An arginine on a strand of the target, with other arginines close by, gave this site its distinctly basic character. Beside this cluster lay an uncharged patch of threonine and valine, bordered by a helix. The target was the TnsA-like heteromeric transposase endonuclease subunit from Streptomyces, and the binder was a nanobody (VHH).

Target sequence: MDDLAVASTGFTAYSQQLDLGEQWPARWTTTWKVGRTSVVHAVRDLAEVDVSQCTPVRRFTWRTDQYHRPGLEYLVTTDRHHGFESFEEERLLLVTDFAAGLVEALSQPFRLRLRAGGRRVEHTPDYLLLTDSGPYLVDVRPADRIRSADALKFAATAEVALAAGWNYSVVTGWRRYALGTVDALSAERRDLPDVLGTQGQLIEAVAHEPMPFGDLVGQCRYPAIARAHASHLMWHRYMGVDLSGPYGDWSLVRLAERGRRWGRER

Starting nanobody: QLQLVESGGGLVQAGGSLRLSCTASGSVYAMGWFRQGPGKEREFVASIILSVGSTYYADSVKGRFTISRDNAKNTLYLQMNSLKSEDTAVYYCAAEAKDSEDEEFDHWGKGTRVTVSS

A model of the two together, with the target as the first chain:
Amino acid sequence: MDDLAVASTGFTAYSQQLDLGEQWPARWTTTWKVGRTSVVHAVRDLAEVDVSQCTPVRRFTWRTDQYHRPGLEYLVTTDRHHGFESFEEERLLLVTDFAAGLVEALSQPFRLRLRAGGRRVEHTPDYLLLTDSGPYLVDVRPADRIRSADALKFAATAEVALAAGWNYSVVTGWRRYALGTVDALSAERRDLPDVLGTQGQLIEAVAHEPMPFGDLVGQCRYPAIARAHASHLMWHRYMGVDLSGPYGDWSLVRLAERGRRWGRER
Amino acid sequence: QLQLVESGGGLVQAGGSLRLSCTASGSVYAMGWFRQGPGKEREFVASIILSVGSTYYADSVKGRFTISRDNAKNTLYLQMNSLKSEDTAVYYCAAEAKDSEDEEFDHWGKGTRVTVSS
Repeated sequence: MDDLAVASTGFTAYSQQLDLGEQWPARWTTTWKVGRTSVVHAVRDLAEVDVSQCTPVRRFTWRTDQYHRPGLEYLVTTDRHHGFESFEEERLLLVTDFAAGLVEALSQPFRLRLRAGGRRVEHTPDYLLLTDSGPYLVDVRPADRIRSADALKFAATAEVALAAGWNYSVVTGWRRYALGTVDALSAERRDLPDVLGTQGQLIEAVAHEPMPFGDLVGQCRYPAIARAHASHLMWHRYMGVDLSGPYGDWSLVRLAERGRRWGRER
Repeated sequence: QLQLVESGGGLVQAGGSLRLSCTASGSVYAMGWFRQGPGKEREFVASIILSVGSTYYADSVKGRFTISRDNAKNTLYLQMNSLKSEDTAVYYCAAEAKDSEDEEFDHWGKGTRVTVSS
């Protein structure tokens, strides 16, 4: 995730406006939806929340314009569809499905409520991602759409994540080339039958040494089929390509760590 | 639907005390008291967040009024001490539902009248 996304850090200074005095985790609340019921937990009690029983806390916002594109995105990792309200949220879901270790994704996981400077502050984070390396709480916002009131909400959300032992990011965009490559590979992310054993041939070829993508697939009897299988193997991390540069036939393909265990996982 | 029923209003002498009650039917995140004096706009008095017990008071009542709750009876209380003539108003119970999408109190009782005589 961190090697693919561009994140905001400017909001952290707004923590100075928060009342982080003694026992603040007992004062701030999160409201979760469990079935049809709303359940309120203080921040100090977040370890008690069974996220697998939770659903999004509100309906998606409806607007018919170019900035609001509500929809559903299928994630191979969870074998389910997940809601989004913007292009940037859809892109986050796609990148998350590409990143290893996703166990679960909950859209709009809870409504945070607190007071700061005599005012009510509320925020619903965009996603709570359960991963092998721990929970990730994520907000997605283009950098030019972050106002001071938003920054205060993000600072409060970061403190909640810190108290819970969760990771938190405000994603503002993607590193150059990374999203384009992930998007290109995503076409072959679903199950791909391999009656010809092409995947094993590709793995063996790159196990010897890294080679250009065009050469790798071109040495196969059916290059178009090999392209699909190579993309599938790169999506699933059996093989890898440098995400910091343009993706194409010249891209150097390498065996990835999961590829060294080829056969044992199958 | 969330329903709010106030009680405890009445006539009291300046310097006296009165306790208002409000019973809610349903799932609430927060409850509070507002008041509207003769010829004035409705104003905030006090509120409490039920799950955590946090309380908030308007400056004009801080130190004199105490908001509290009885979770077993789903009842909110406002203990009003050291009453002044300017406390004369209709007092409204208000609530915010747990699943409210608005940032304000959106459920209101009918009010109970408090009159403070000199």

Residues were numbered sequentially along each chain, not by an antibody scheme. All structures and mutational effects came from computation, and none was measured experimentally.

In the starting model, the nanobody's Tyr29, in its first complementarity-determining region (CDR1), lay against the central arginine, Arg113, and the target's Thr29 and Val40. CDR2 met the same uncharged patch, while the acidic CDR3 faced the arginines. Each round mutated the best design so far, termed the working design, and was judged against it.

## Round 1: Glu103

Shortening Glu103 to Asp in CDR3 was predicted to impair binding. The glutamate had no stable contact with the target, yet the variant could not be placed reliably. The charge was conserved, and the contacts did not explain the loss.

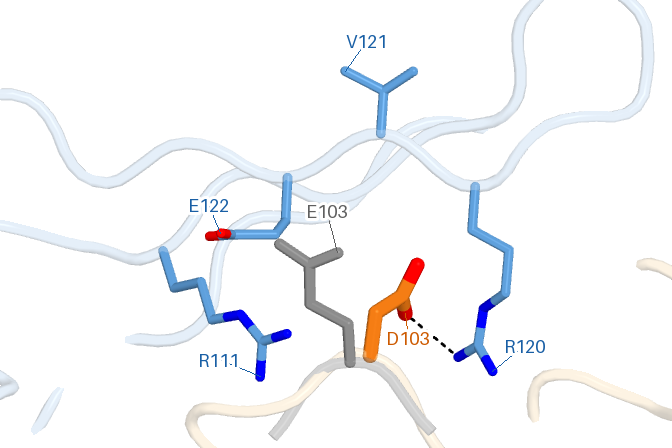
Glu103 to Asp near target Arg111, Arg120 and Glu122, with the old side chain in gray, the new one in orange and target residues in blue. Each close-up shows one of several predicted models, with close polar atoms joined by dashes; the text goes by what most predictions agree on, which may be fewer bonds.

## Round 2: Ser51 and Asp102

With Ser51 to Met in CDR2 and Asp102 to Ser in CDR3, predicted affinity was much lower. Ser51 had rested against target Val40, whereas Asp102 only grazed target Arg111 and Glu122. No dependable model of the complex emerged, and neither mutation could be blamed individually.

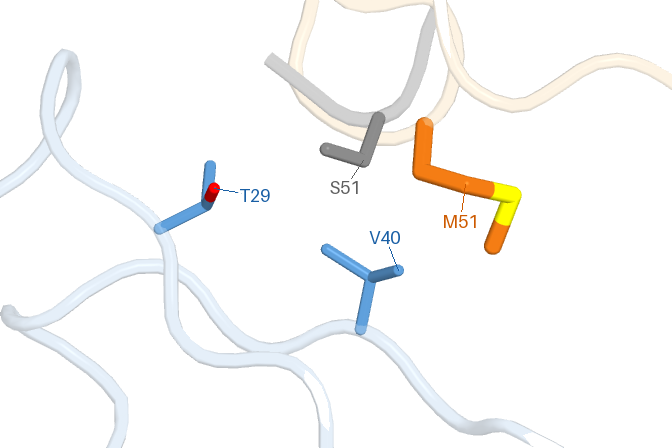
Ser51 to Met beside target Thr29 and Val40.

## Round 3: Ser54 and Glu96

Combining Ser54 to Asp in CDR2 with Glu96 to Arg in CDR3 was predicted to diminish binding sharply. Ser54 had scarcely reached target Arg27, but Glu96 had formed salt bridges with target Arg111, Arg113 and Arg120. Reversing that charge plausibly turned attraction into repulsion, although the variant's position was uncertain and Asp54 may have contributed.

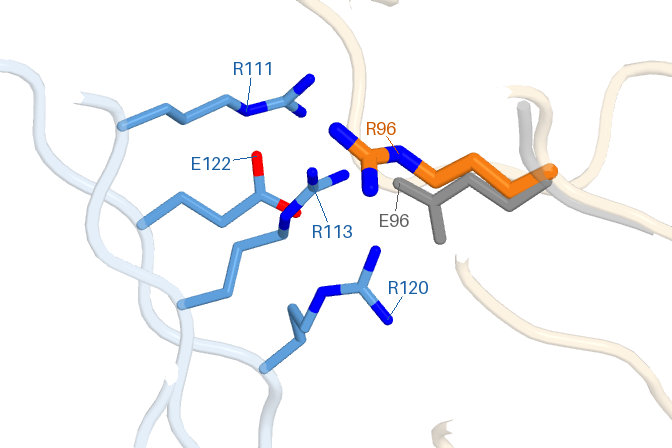
Glu96 to Arg, overlaid on the earlier pose, among target Arg111, Arg113, Arg120 and Glu122.

## Round 4: Glu103

Mutating Glu103 to Arg was predicted to be very harmful. There was no persistent contact to lose, but the nanobody no longer settled into a clear orientation. A positive charge may have weakened the acidic loop's longer-range attraction to the site, though charge could not account for the smaller setback with aspartate.

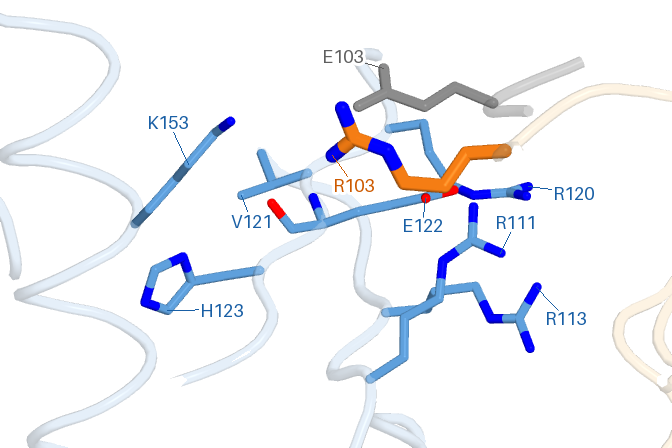
Glu103 to Arg, overlaid on the earlier pose, near target Arg111, Arg113, Arg120 and Glu122.

## Round 5: Asp99

Asp99 to Phe, also in CDR3, was predicted to impair binding severely. The aspartate had only brushed target Ser38, too slight a contact to explain why the variant lacked a convincing fit. The loss of negative charge or the bulk of the ring may have been responsible.

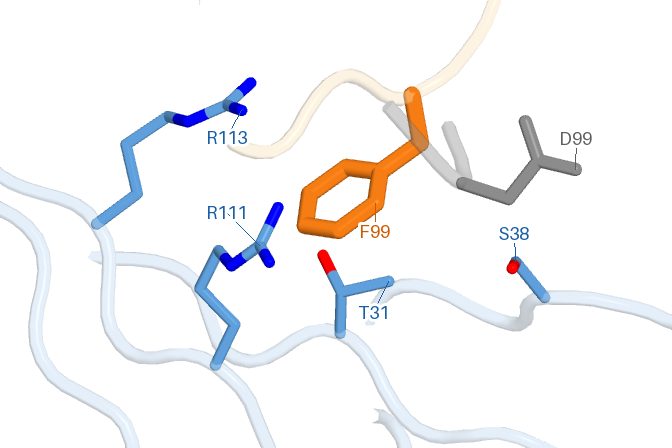
Asp99 to Phe near target Thr31, Ser38, Arg111 and Arg113.

## Round 6: Glu96

Predicted affinity was far lower after the single mutation Glu96 to Phe. A neutral ring could not reproduce the salt bridges to the target's arginines, and no trustworthy binding mode was found. The attraction of the carboxylate apparently outweighed its unfavorable proximity to target Glu122.

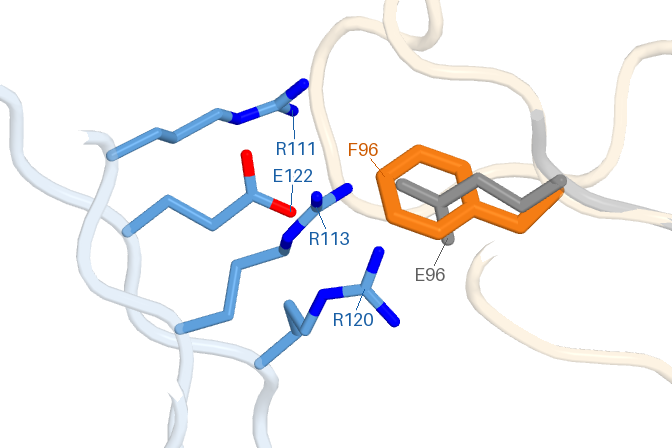
Glu96 to Phe, superimposed on the earlier pose, among target Arg111, Arg113, Arg120 and Glu122.

## Round 7: Tyr29

In CDR1, Tyr29 to Pro was predicted to diminish binding greatly. The tyrosine had hydrogen-bonded to target Thr29 and lain against Thr29, Val40 and Arg113, linking the uncharged and basic patches. The variant had no well-defined placement, probably because proline lacked the aromatic ring and hydroxyl, and perhaps also because it constrained the backbone.

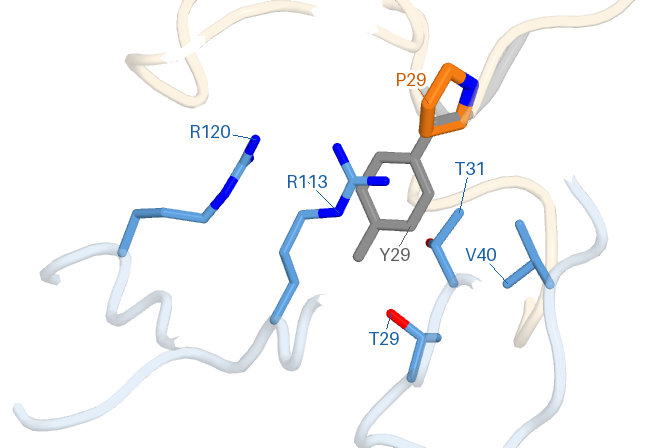
Tyr29 to Pro, superimposed on the earlier pose, near target Thr29, Val40 and Arg113.

## Round 8: Tyr29

Changing Tyr29 to Leu was predicted to be highly harmful. Leucine retained hydrophobic bulk without proline's backbone restriction, yet the complex again could not be modelled with confidence. Hydrophobicity alone thus seemed insufficient to replace tyrosine's flat ring and its hydrogen bond to target Thr29.

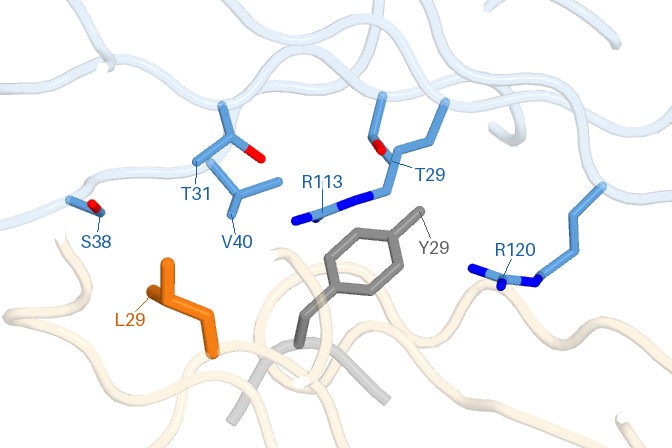
Tyr29 to Leu near target Thr29, Val40 and Arg113.

## Round 9: Ser100

The CDR3 mutation Ser100 to Trp gave a much lower predicted affinity. Ser100 had made a backbone hydrogen bond to target Arg111, which tryptophan could in principle have kept. The variant's orientation was unresolved, so the large indole may have prevented the loop from approaching closely. The starting nanobody remained the working design.

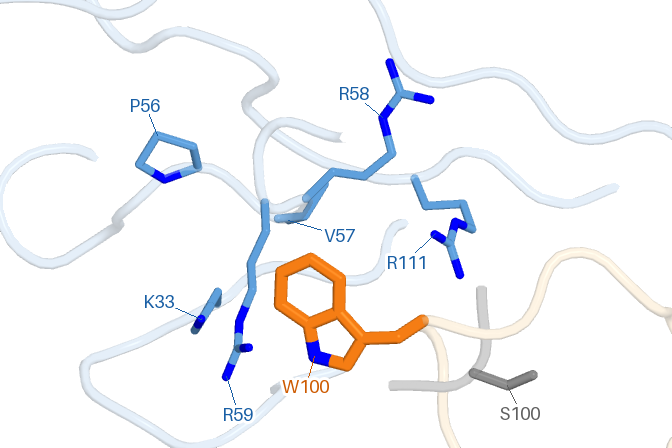
Ser100 to Trp near target Lys33, Arg58, Arg59 and Arg111.

## Round 10: Ser51

Ser51 to Gln in CDR2 was predicted to improve binding. Glutamine rested on target Val40 as serine had, and the nanobody's neighboring Val52 gained a contact with target Ala42. The longer polar side chain may have seated the loop more snugly along this strand. Gln51 was carried forward.

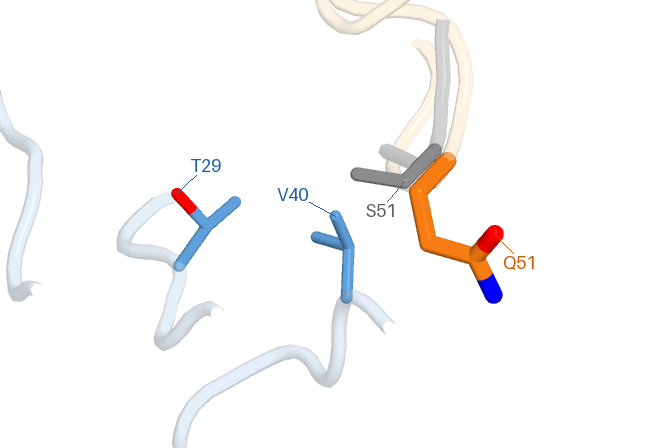
Ser51 to Gln beside target Thr29 and Val40.

## Round 11: Ser54 and Asp102

Together, Ser54 to Tyr and Asp102 to Gly were predicted to boost binding. Whereas serine had hardly met target Arg27, tyrosine lay against Ala26 and Arg27 in the target's helix. Gly102, like the aspartate before it, only skimmed target Arg111, Arg120 and Glu122.

Elsewhere, the nanobody's Ile49 came to rest on target Thr29, and its Gln51 and Lys98 gained hydrogen bonds to the target backbone at Val40 and Ser38, respectively. Its Tyr56 lost contact with target Arg115. An aromatic ring was chemically well suited to the alanine methyl and the aliphatic stem of arginine, but neither mutation was tested alone, so the gain belonged to the pair. Both entered the working design.

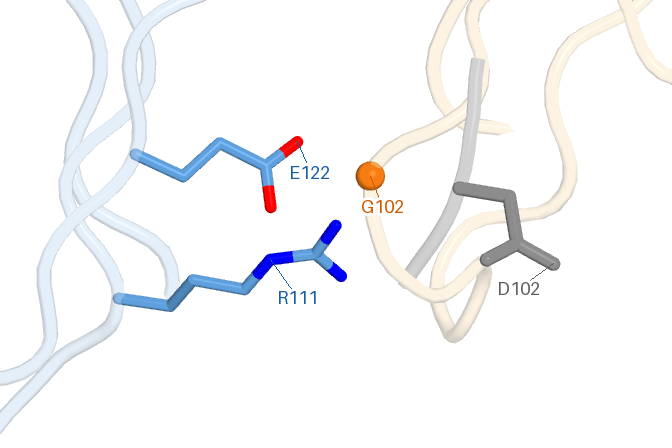
Asp102 to Gly near target Arg111 and Glu122, with the previous nanobody overlaid on the new pose.

## Round 12: Glu104

Glu104 to Phe in CDR3 was predicted to impair binding strongly. In the working design, the glutamate formed salt bridges with target Arg115 and Arg120 and lay along Arg120. The variant yielded no reliable complex, which suggested that, as at nanobody position 96, a ring was a poor substitute for charge pairing. Glu104 was kept.

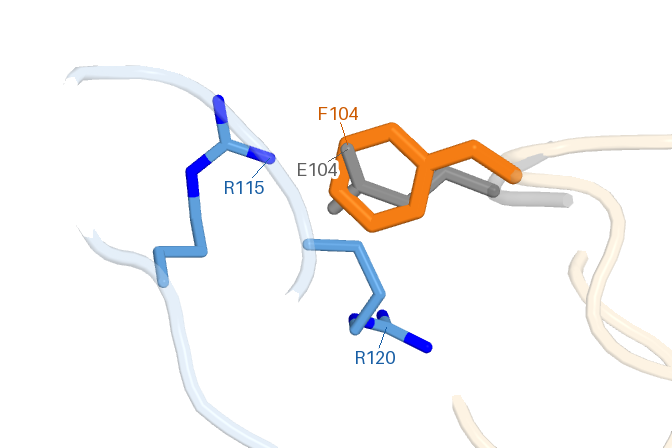
Glu104 to Phe, overlaid on the earlier pose, beside target Arg115 and Arg120.

## Round 13: Lys98

Mutation of Lys98 to Leu in CDR3 was predicted to be helpful. Lysine had hydrogen-bonded to the main chain of target Ser38 and made backbone hydrogen bonds to target Arg111 and Arg113. Leucine kept only the bond to Arg113 and nestled against Ser38. Nonpolar contact and the removal of a positive charge near the arginines may have more than repaid the lost bonds. Leu98 joined the working design.

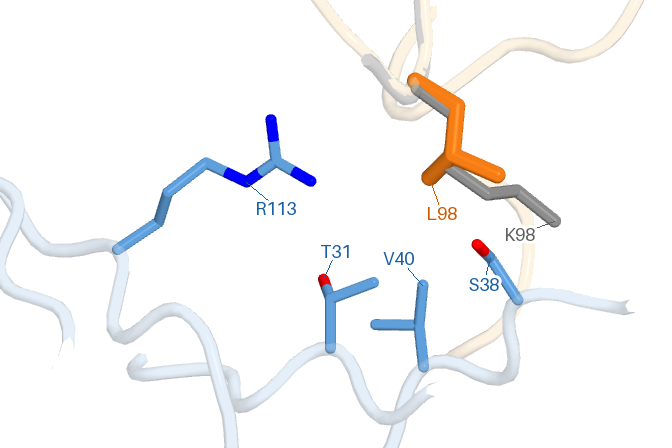
Lys98 to Leu among target Thr31, Ser38, Val40 and Arg113.

## Round 14: Tyr29

With Tyr29 to Gln, predicted affinity was far lower. Tyrosine had still been hydrogen-bonded to target Thr29 and in contact with Thr29, Val40 and Arg113, and without it the nanobody could not be positioned securely. Glutamine offered hydrogen bonding but no ring, so together with proline and leucine it pointed to a need for the aromatic side chain. Tyr29 was retained.

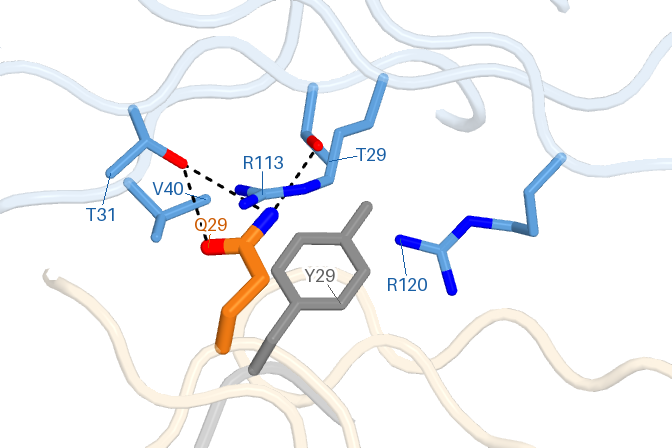
Tyr29 to Gln near target Thr29, Val40 and Arg113.

## Round 15: Ile49

Ile49 to Gln in CDR2 was predicted to diminish binding. Both side chains touched target Thr29, but in the variant Gln51 lost its hydrogen bond to the backbone of target Val40, and Val52 lost contact with target Val40 and His41. A salt bridge from Glu96 to target Arg111 and a hydrogen bond from Asp99 to target Ser38 were gained, without compensating. The branched, nonpolar isoleucine probably helped hold CDR2 against the strand, and the mutation was discarded.

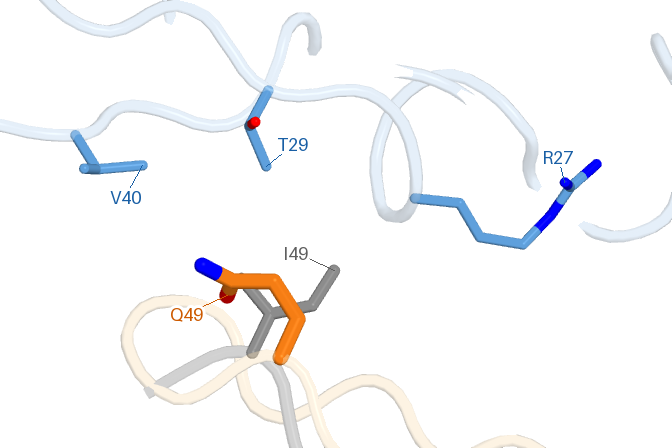
Ile49 to Gln near target Arg27, Thr29 and Val40.

## The resulting design and the site's preferences

The best design overall was that of round 13, which carried Ser51 to Gln, Ser54 to Tyr, Lys98 to Leu and Asp102 to Gly. Its predicted affinity was much higher than that of the starting nanobody, and its interface was modelled with confidence.

Final nanobody: QLQLVESGGGLVQAGGSLRLSCTASGSVYAMGWFRQGPGKEREFVASIILQVGYTYYADSVKGRFTISRDNAKNTLYLQMNSLKSEDTAVYYCAAEALDSEGEEFDHWGKGTRVTVSS

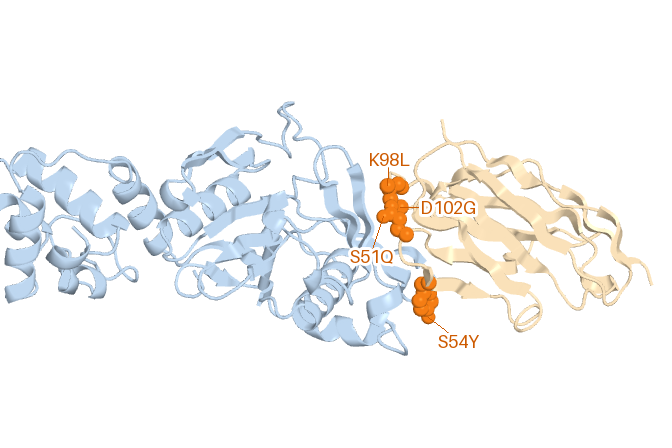
The whole final complex, with the target in pale blue, the nanobody in pale orange and the side chains that differ from the start as orange spheres.

The predictions favored a binder that met the arginine cluster with carboxylates, pairing Glu96 with target Arg113 and Arg120, and Glu104 with target Arg115 and Arg120. Between them in the loop, uncharged Leu98 and small Ser100 supplied backbone hydrogen bonds. Tyrosine was preferred at binder position 29, where it spanned target Thr29, Val40 and Arg113. In CDR2, the models favored nonpolar Ile49, alongside Val52, against the uncharged patch, and Gln51 reaching the target backbone. Aromatic Tyr54 on the target's helix was supported only in combination with Gly102.

The predictions argued against replacing the binder's Tyr29, putting polar glutamine at position 49, adding positive charge to CDR3, or placing bulky aromatics at positions 96, 99, 100 and 104. They also favored leaving its Glu103 intact, even though that residue made no lasting contact with the target.